Substitutions in an antibody Fv modelled against a SUF system NifU family Fe-S cluster assembly protein

Target, from a Candidatus Woesearchaeota archaeon: MKTETIKESIDPNQIGEGPLTEEQQIYKENILDHYRNPHHKGTLSNATFTHTEHNPLCGDVITMHLMIKNNQITDVKFDGHGCTISQASASMLTDKLQEMTLDKIKKITRDEIMEMIGVPLGPVRSRCALLALRTVIKGLENLQ

Starting Fv, with heavy (HC) and light (LC) chains each numbered sequentially: VH: EVQLQQSGTVLARPGASVKMSCEASGYTFTKYRMHWVKQRPGQGLEWIGAINPKNGLTSYIQKFKGKAKLTAVTSTTSVYMELSSLTNEDSAVYYCTLAENMALLLYWGQGTLVTVSA VL: EIVLTQSPVTLSVTPGDSVSLSCRASRDVLKFFHWFQQTSHESPRLLIKYASMSVSGIPSRFSGSGSGTDFTLSINSVETEDFGMYFCQQHGYNTVTFGGGTKLEIK

Every structure and binding outcome described here was predicted by computation, not measured.

1. HC Lys54→Tyr, HC Leu57→Ile and LC Tyr50→Leu were introduced together. Lys54 had formed a salt bridge with target Asp111, Leu57 had touched target Lys104 and Ile108, and Tyr50 had rested against target Glu23, Ile26 and Tyr27, hydrogen bonding to the last. The combination was expected to reduce affinity greatly, so the starting design remained the current lead. Tyr54 met target Thr109 instead, Ile57 kept only Lys104, and Leu50 lost Tyr27. Removing the aromatic ring and hydroxyl at LC 50 plausibly contributed.

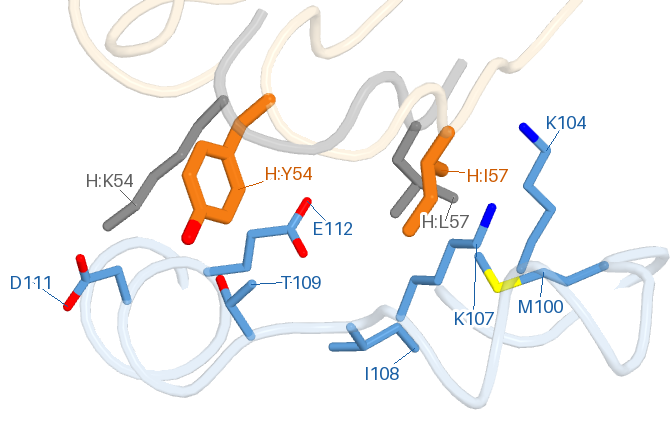
HC Leu57→Ile and Lys54→Tyr near target Lys104, Ile108, Thr109 and Asp111, with old side chains gray, new ones orange and target residues blue. These views use one predicted model apiece and draw its polar contacts as dashes; the discussion ignores those that don't recur across predictions.

2. LC Leu30→Ile altered a CDR-L1 residue lying against target Asn30 and Asp33, and LC Met53→Leu a CDR-L2 residue against target Glu22 and Glu23. Predicted affinity was essentially unchanged, and neither was adopted. The replacements kept the same partners, suggesting that similarly sized nonpolar side chains were interchangeable here.

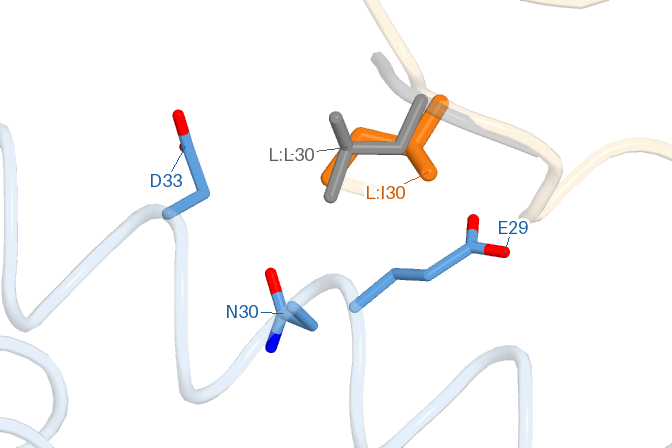
LC Leu30→Ile beside target Glu29, Asn30 and Asp33.

3. LC Phe32→Leu and LC Tyr50→Ala replaced aromatic residues that shared target Ile26 and Tyr27; Phe32 also reached target Asn30, and Tyr50 target Glu23. A large reduction in affinity was expected, and the pair was discarded. The complex could not be modelled reliably, perhaps because the smaller side chains left too little surface to cover this helix.

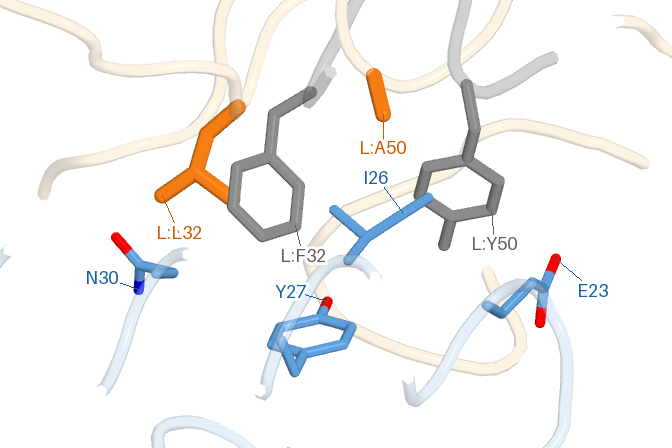
LC Phe32→Leu and Tyr50→Ala with target Glu23, Ile26, Tyr27 and Asn30.

4. In CDR-H2, HC Gly56→Asp was paired with HC Leu57→Ile. Gly56 had made no persistent contact, while Leu57 had touched target Lys104 and Ile108. This round was expected to enhance affinity and supplied the new lead. The Asp56 backbone hydrogen bonded to Lys104, which lost its bond to HC Thr58, and Ile57 additionally reached target Lys107. HC Asn101 and LC Tyr50 gained hydrogen bonds to target Glu23. An acidic loop may have suited the nearby lysines, although neither substitution was tested alone.

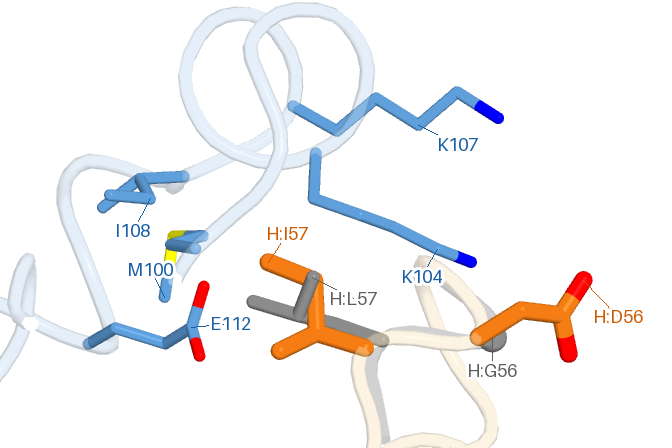
HC Gly56→Asp and Leu57→Ile near target Lys104, Lys107 and Ile108.

5. HC Arg33→Pro removed a CDR-H1 residue that formed salt bridges with target Glu112 and Glu115, despite lying near the like-charged target Lys96. LC Leu30→Val shortened a side chain touching target Asn30. Together they were expected to reduce affinity sharply and were not kept. Pro33 had no lasting contact, and Val30 only grazed target Glu29 and Asn30. Losing the charge pairing with the glutamates was a likely cost.

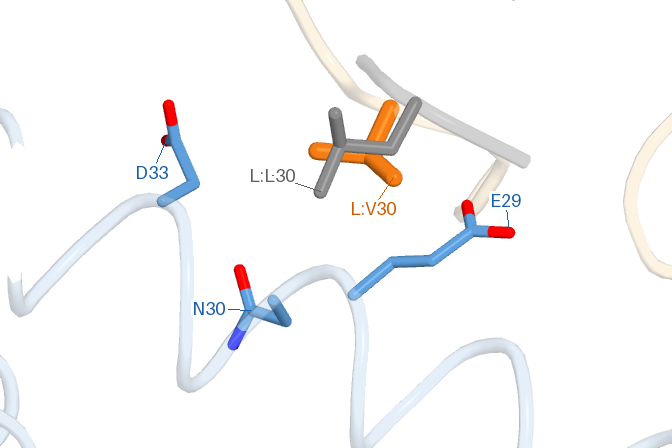
LC Leu30→Val beside target Glu29, Asn30 and Asp33.

6. LC Phe32→Trp enlarged the ring against target Ile26, Tyr27 and Asn30, while LC Tyr93→Phe removed a hydroxyl from the residue touching target His39. Although chemically conservative, the pair was expected to reduce affinity greatly and was dropped. Both rings kept their partners, and Trp32 added a hydrogen bond to Asn30. However, LC Tyr50 lost Tyr27 and LC Leu30 lost Asn30, so the bulkier indole may have displaced its neighbours.

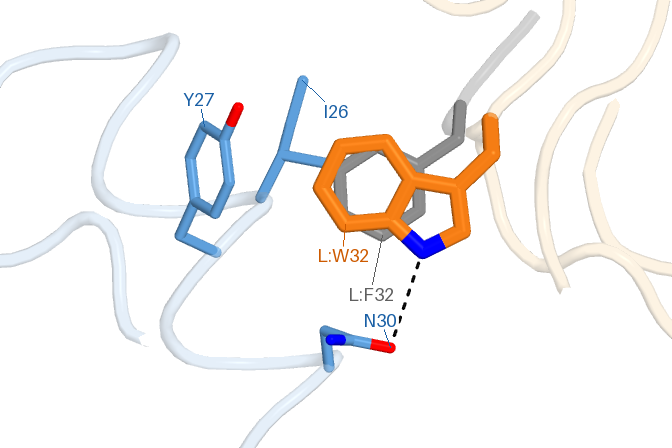
LC Phe32→Trp against target Ile26, Tyr27 and Asn30.

7. CDR-H3 received HC Asn101→Lys and HC Met102→Leu. Asn101 had hydrogen bonded to target Glu23; Met102 had touched target Glu115 and Met116, with a bond from its backbone to Glu115. Enhanced affinity was expected, and both substitutions entered the current lead. Lys101 and Leu102 each settled against target Tyr27, and Leu102 still touched Glu115 and Met116. Fuller burial of the tyrosine ring may have outweighed the hydrogen bonds no longer seen.

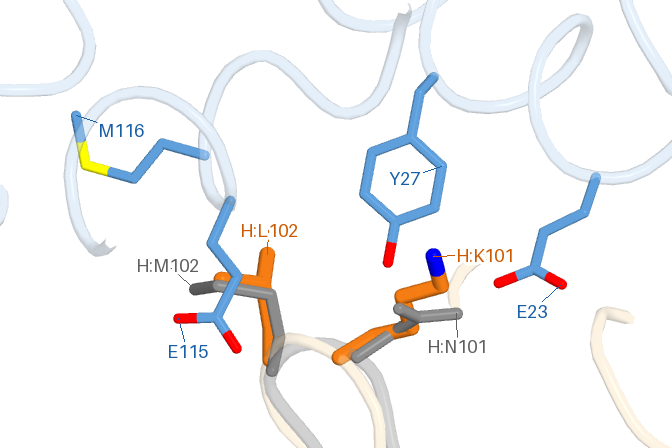
HC Asn101→Lys and Met102→Leu with target Glu23, Tyr27, Glu115 and Met116.

8. This round combined HC Asn55→Arg, HC Lys101→Ala and LC Phe32→Thr. Asn55 had hydrogen bonded to target Glu112 and the backbone of target Lys107. Lys101 and Phe32 had both touched target Tyr27, with Phe32 also covering target Ile26 and Asn30. The variant was expected to reduce affinity severely, leaving the current lead in place. No dependable binding orientation emerged, and with separate parts of the interface altered, the cause could not be assigned.

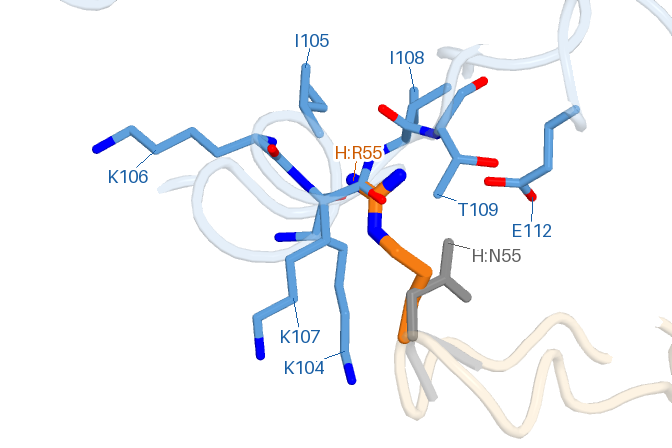
HC Asn55→Arg, overlaid on the earlier design's pose, near target Lys107, Thr109 and Glu112.

9. HC Asn55→Glu replaced the amide bonded to target Glu112 and the target Lys107 backbone, and LC Met53→Lys placed a charge where methionine had touched target Glu22 and Glu23. Affinity was expected to fall steeply, and both were rejected. The model gave no trustworthy placement. Glutamate lacks the hydrogen bond donor of asparagine and might have repelled Glu112; the effect of Lys53 was unresolved.

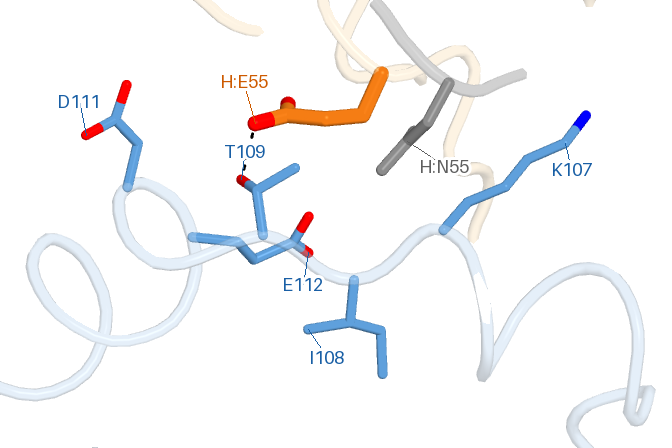
HC Asn55→Glu near target Lys107, Asp111 and Glu112.

10. LC Leu30→Tyr and LC Phe32→Leu shifted the aromatic ring along CDR-L1. Leu30 had touched target Asn30 and Asp33, and Phe32 target Ile26, Tyr27 and Asn30. The exchange was expected to reduce affinity and was not retained. Tyr30 reached Ile26, Asn30 and target Glu29, while Leu32 held only Tyr27. A ring at LC 30 apparently could not make up for the one removed.

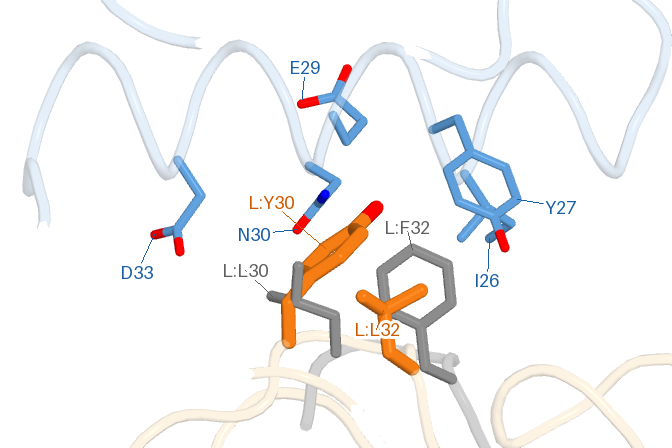
LC Leu30→Tyr and Phe32→Leu with target Ile26, Tyr27, Glu29, Asn30 and Asp33.

11. HC Asn52→Gln and HC Asn55→Pro were tested with LC Asn94→Pro. Both HC asparagines had hydrogen bonded to target Glu112, Asn55 also to the target Lys107 backbone, while Asn94 had brushed target Asp95 and Lys96. Reduced affinity was expected, so the current lead stood. Gln52 scarcely reached Glu112, Pro55 lay against Lys107, Glu112 and target Thr109 without hydrogen bonding, and Pro94 touched Asp95. HC Lys54 and Ile57 also lost contacts, suggesting that the asparagines had helped seat CDR-H2.

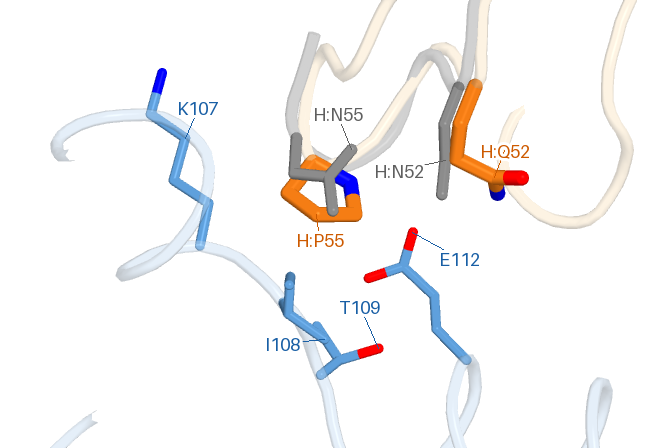
HC Asn52→Gln and Asn55→Pro near target Lys107, Thr109 and Glu112.

12. LC Leu30→Glu and LC Phe32→Thr put polar groups where leucine had met target Asn30 and Asp33 and phenylalanine had covered target Ile26, Tyr27 and Asn30. They were expected to reduce affinity markedly and were set aside. The binding geometry was uncertain. Threonine was probably too small to replace the ring, and glutamate may have been repelled by Asp33.

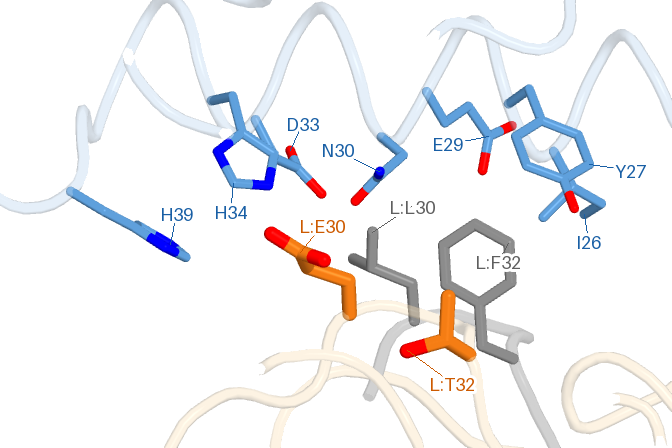
LC Leu30→Glu and Phe32→Thr with target Ile26, Tyr27, Asn30 and Asp33.

13. HC Asn55→Lys, HC Lys101→Arg and LC Asn94→Glu changed, respectively, the hydrogen bond partner of target Lys107 and Glu112, a contact with target Tyr27, and a faint contact with target Asp95 and Lys96. The set was expected to reduce affinity and was not carried forward. Arg101 kept Tyr27 and added target Glu23 and a bond to the target Gly118 backbone. However, Lys55 touched only target Thr109, Glu94 had no stable partner, and HC Asp56 and Ile57 released target Lys104. Loosening of CDR-H2 may have outweighed any benefit from arginine.

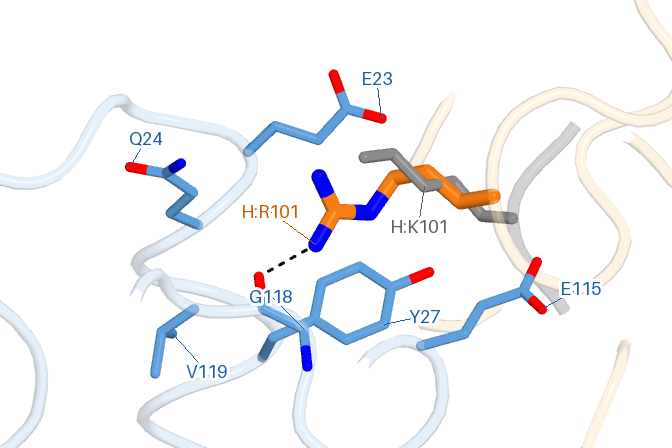
HC Lys101→Arg near target Glu23, Tyr27 and Gly118.

14. HC Arg33→Thr removed the residue paired with target Glu112 and Glu115, and LC Tyr50→Thr the ring that touched target Ile26 and hydrogen bonded to target Glu23 and Tyr27. A pronounced reduction in affinity was expected; the current lead was kept. Thr33 made no sustained contact, and Thr50 retained only Ile26. Threonine was evidently too short to reach the polar partners at either site.

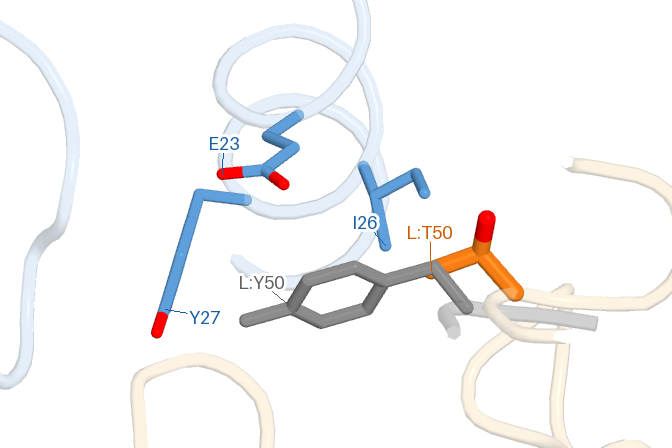
LC Tyr50→Thr beside target Glu23, Ile26 and Tyr27.

15. HC Lys101→Leu and HC Leu102→Tyr were combined with LC Asn94→Ser. Both HC residues had touched target Tyr27, Leu102 also target Glu115 and Met116, while Asn94 had skimmed target Asp95 and Lys96. These substitutions were expected to reduce affinity and were abandoned. Leu101 kept Tyr27, Tyr102 made only a bond from its backbone to Glu115, and Ser94 grazed Asp95. LC Tyr50 lost its bond to target Glu23. Poorer packing at HC 102 and lost charge near Glu23 were both possible causes.

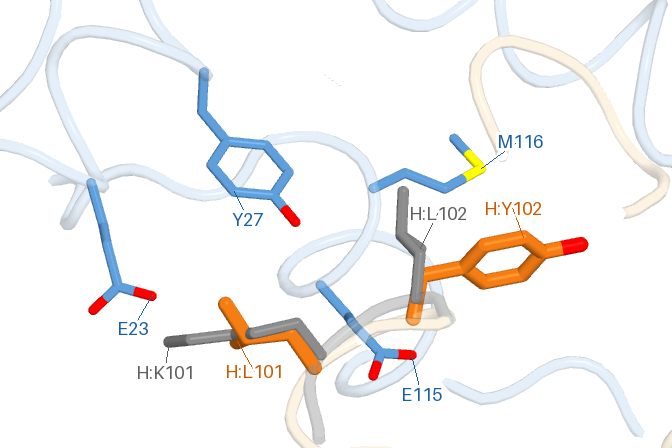
HC Lys101→Leu and Leu102→Tyr with target Glu23, Tyr27, Glu115 and Met116.

16. HC Lys54→Leu removed the salt bridge to target Asp111, while LC Gly92→Lys and LC Thr95→Pro changed CDR-L3 residues with no consistent target contact. The combination was expected to enhance affinity and became the current lead. Lys92 hydrogen bonded to target Asn30 and formed a salt bridge with target Asp33. Leu54 lightly brushed target Thr109, and Pro95 still had no steady partner. The new polar contacts offered a likely explanation, though proline might also have stiffened the loop.

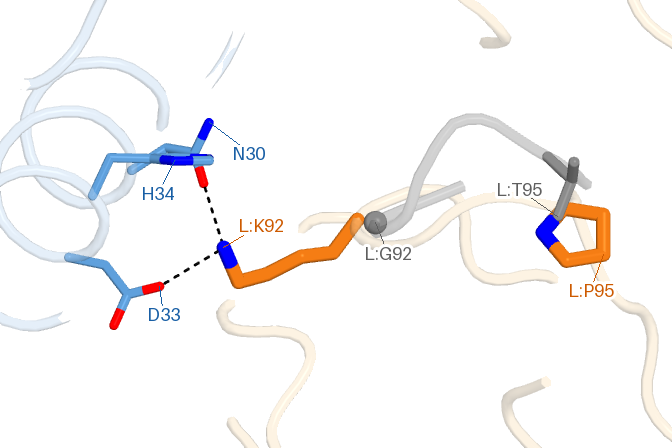
LC Gly92→Lys and Thr95→Pro near target Asn30, Asp33 and His34.

The best design carried HC Leu54, Asp56, Ile57, Lys101 and Leu102 with LC Lys92 and Pro95. Its interface was modelled confidently, and it was expected to have much higher affinity than the starting Fv.

Final sequence: VH: EVQLQQSGTVLARPGASVKMSCEASGYTFTKYRMHWVKQRPGQGLEWIGAINPLNDITSYIQKFKGKAKLTAVTSTTSVYMELSSLTNEDSAVYYCTLAEKLALLLYWGQGTLVTVSA VL: EIVLTQSPVTLSVTPGDSVSLSCRASRDVLKFFHWFQQTSHESPRLLIKYASMSVSGIPSRFSGSGSGTDFTLSINSVETEDFGMYFCQQHKYNPVTFGGGTKLEIK

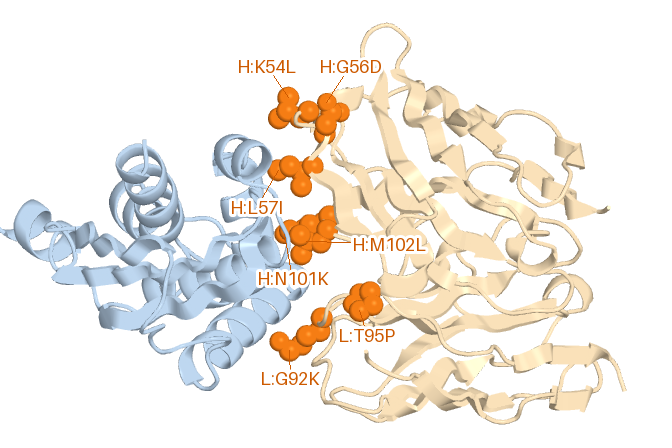
The final complex, with the target pale blue, the binder pale orange and side chains differing from the start as orange spheres.

The predictions favored a binder that covered target Ile26 and Tyr27 with the aromatic rings of LC Phe32 and Tyr50, supported at Tyr27 by HC Lys101 and Leu102. They also favored positive charges facing the target's acidic residues: HC Arg33 at Glu112 and Glu115, HC Lys101 at Glu23 (a salt bridge in the final model), LC Lys92 at Asp33, and framework HC Lys65 at Glu99. In CDR-H2, the preferred pattern was short amides at HC 52 and 55 bonding to target Glu112, with Asp56 and Ile57 beside target Lys104. Medium-sized nonpolar residues suited LC 30 and 53, and the salt bridge at HC 54 appeared dispensable.

The predictions disfavored shrinking the rings at LC 32 and 50, enlarging LC 32, and replacing HC Arg33 or Asn55. Every variant with such a change was expected to reduce affinity, although each also carried other substitutions, so these preferences remained inferences.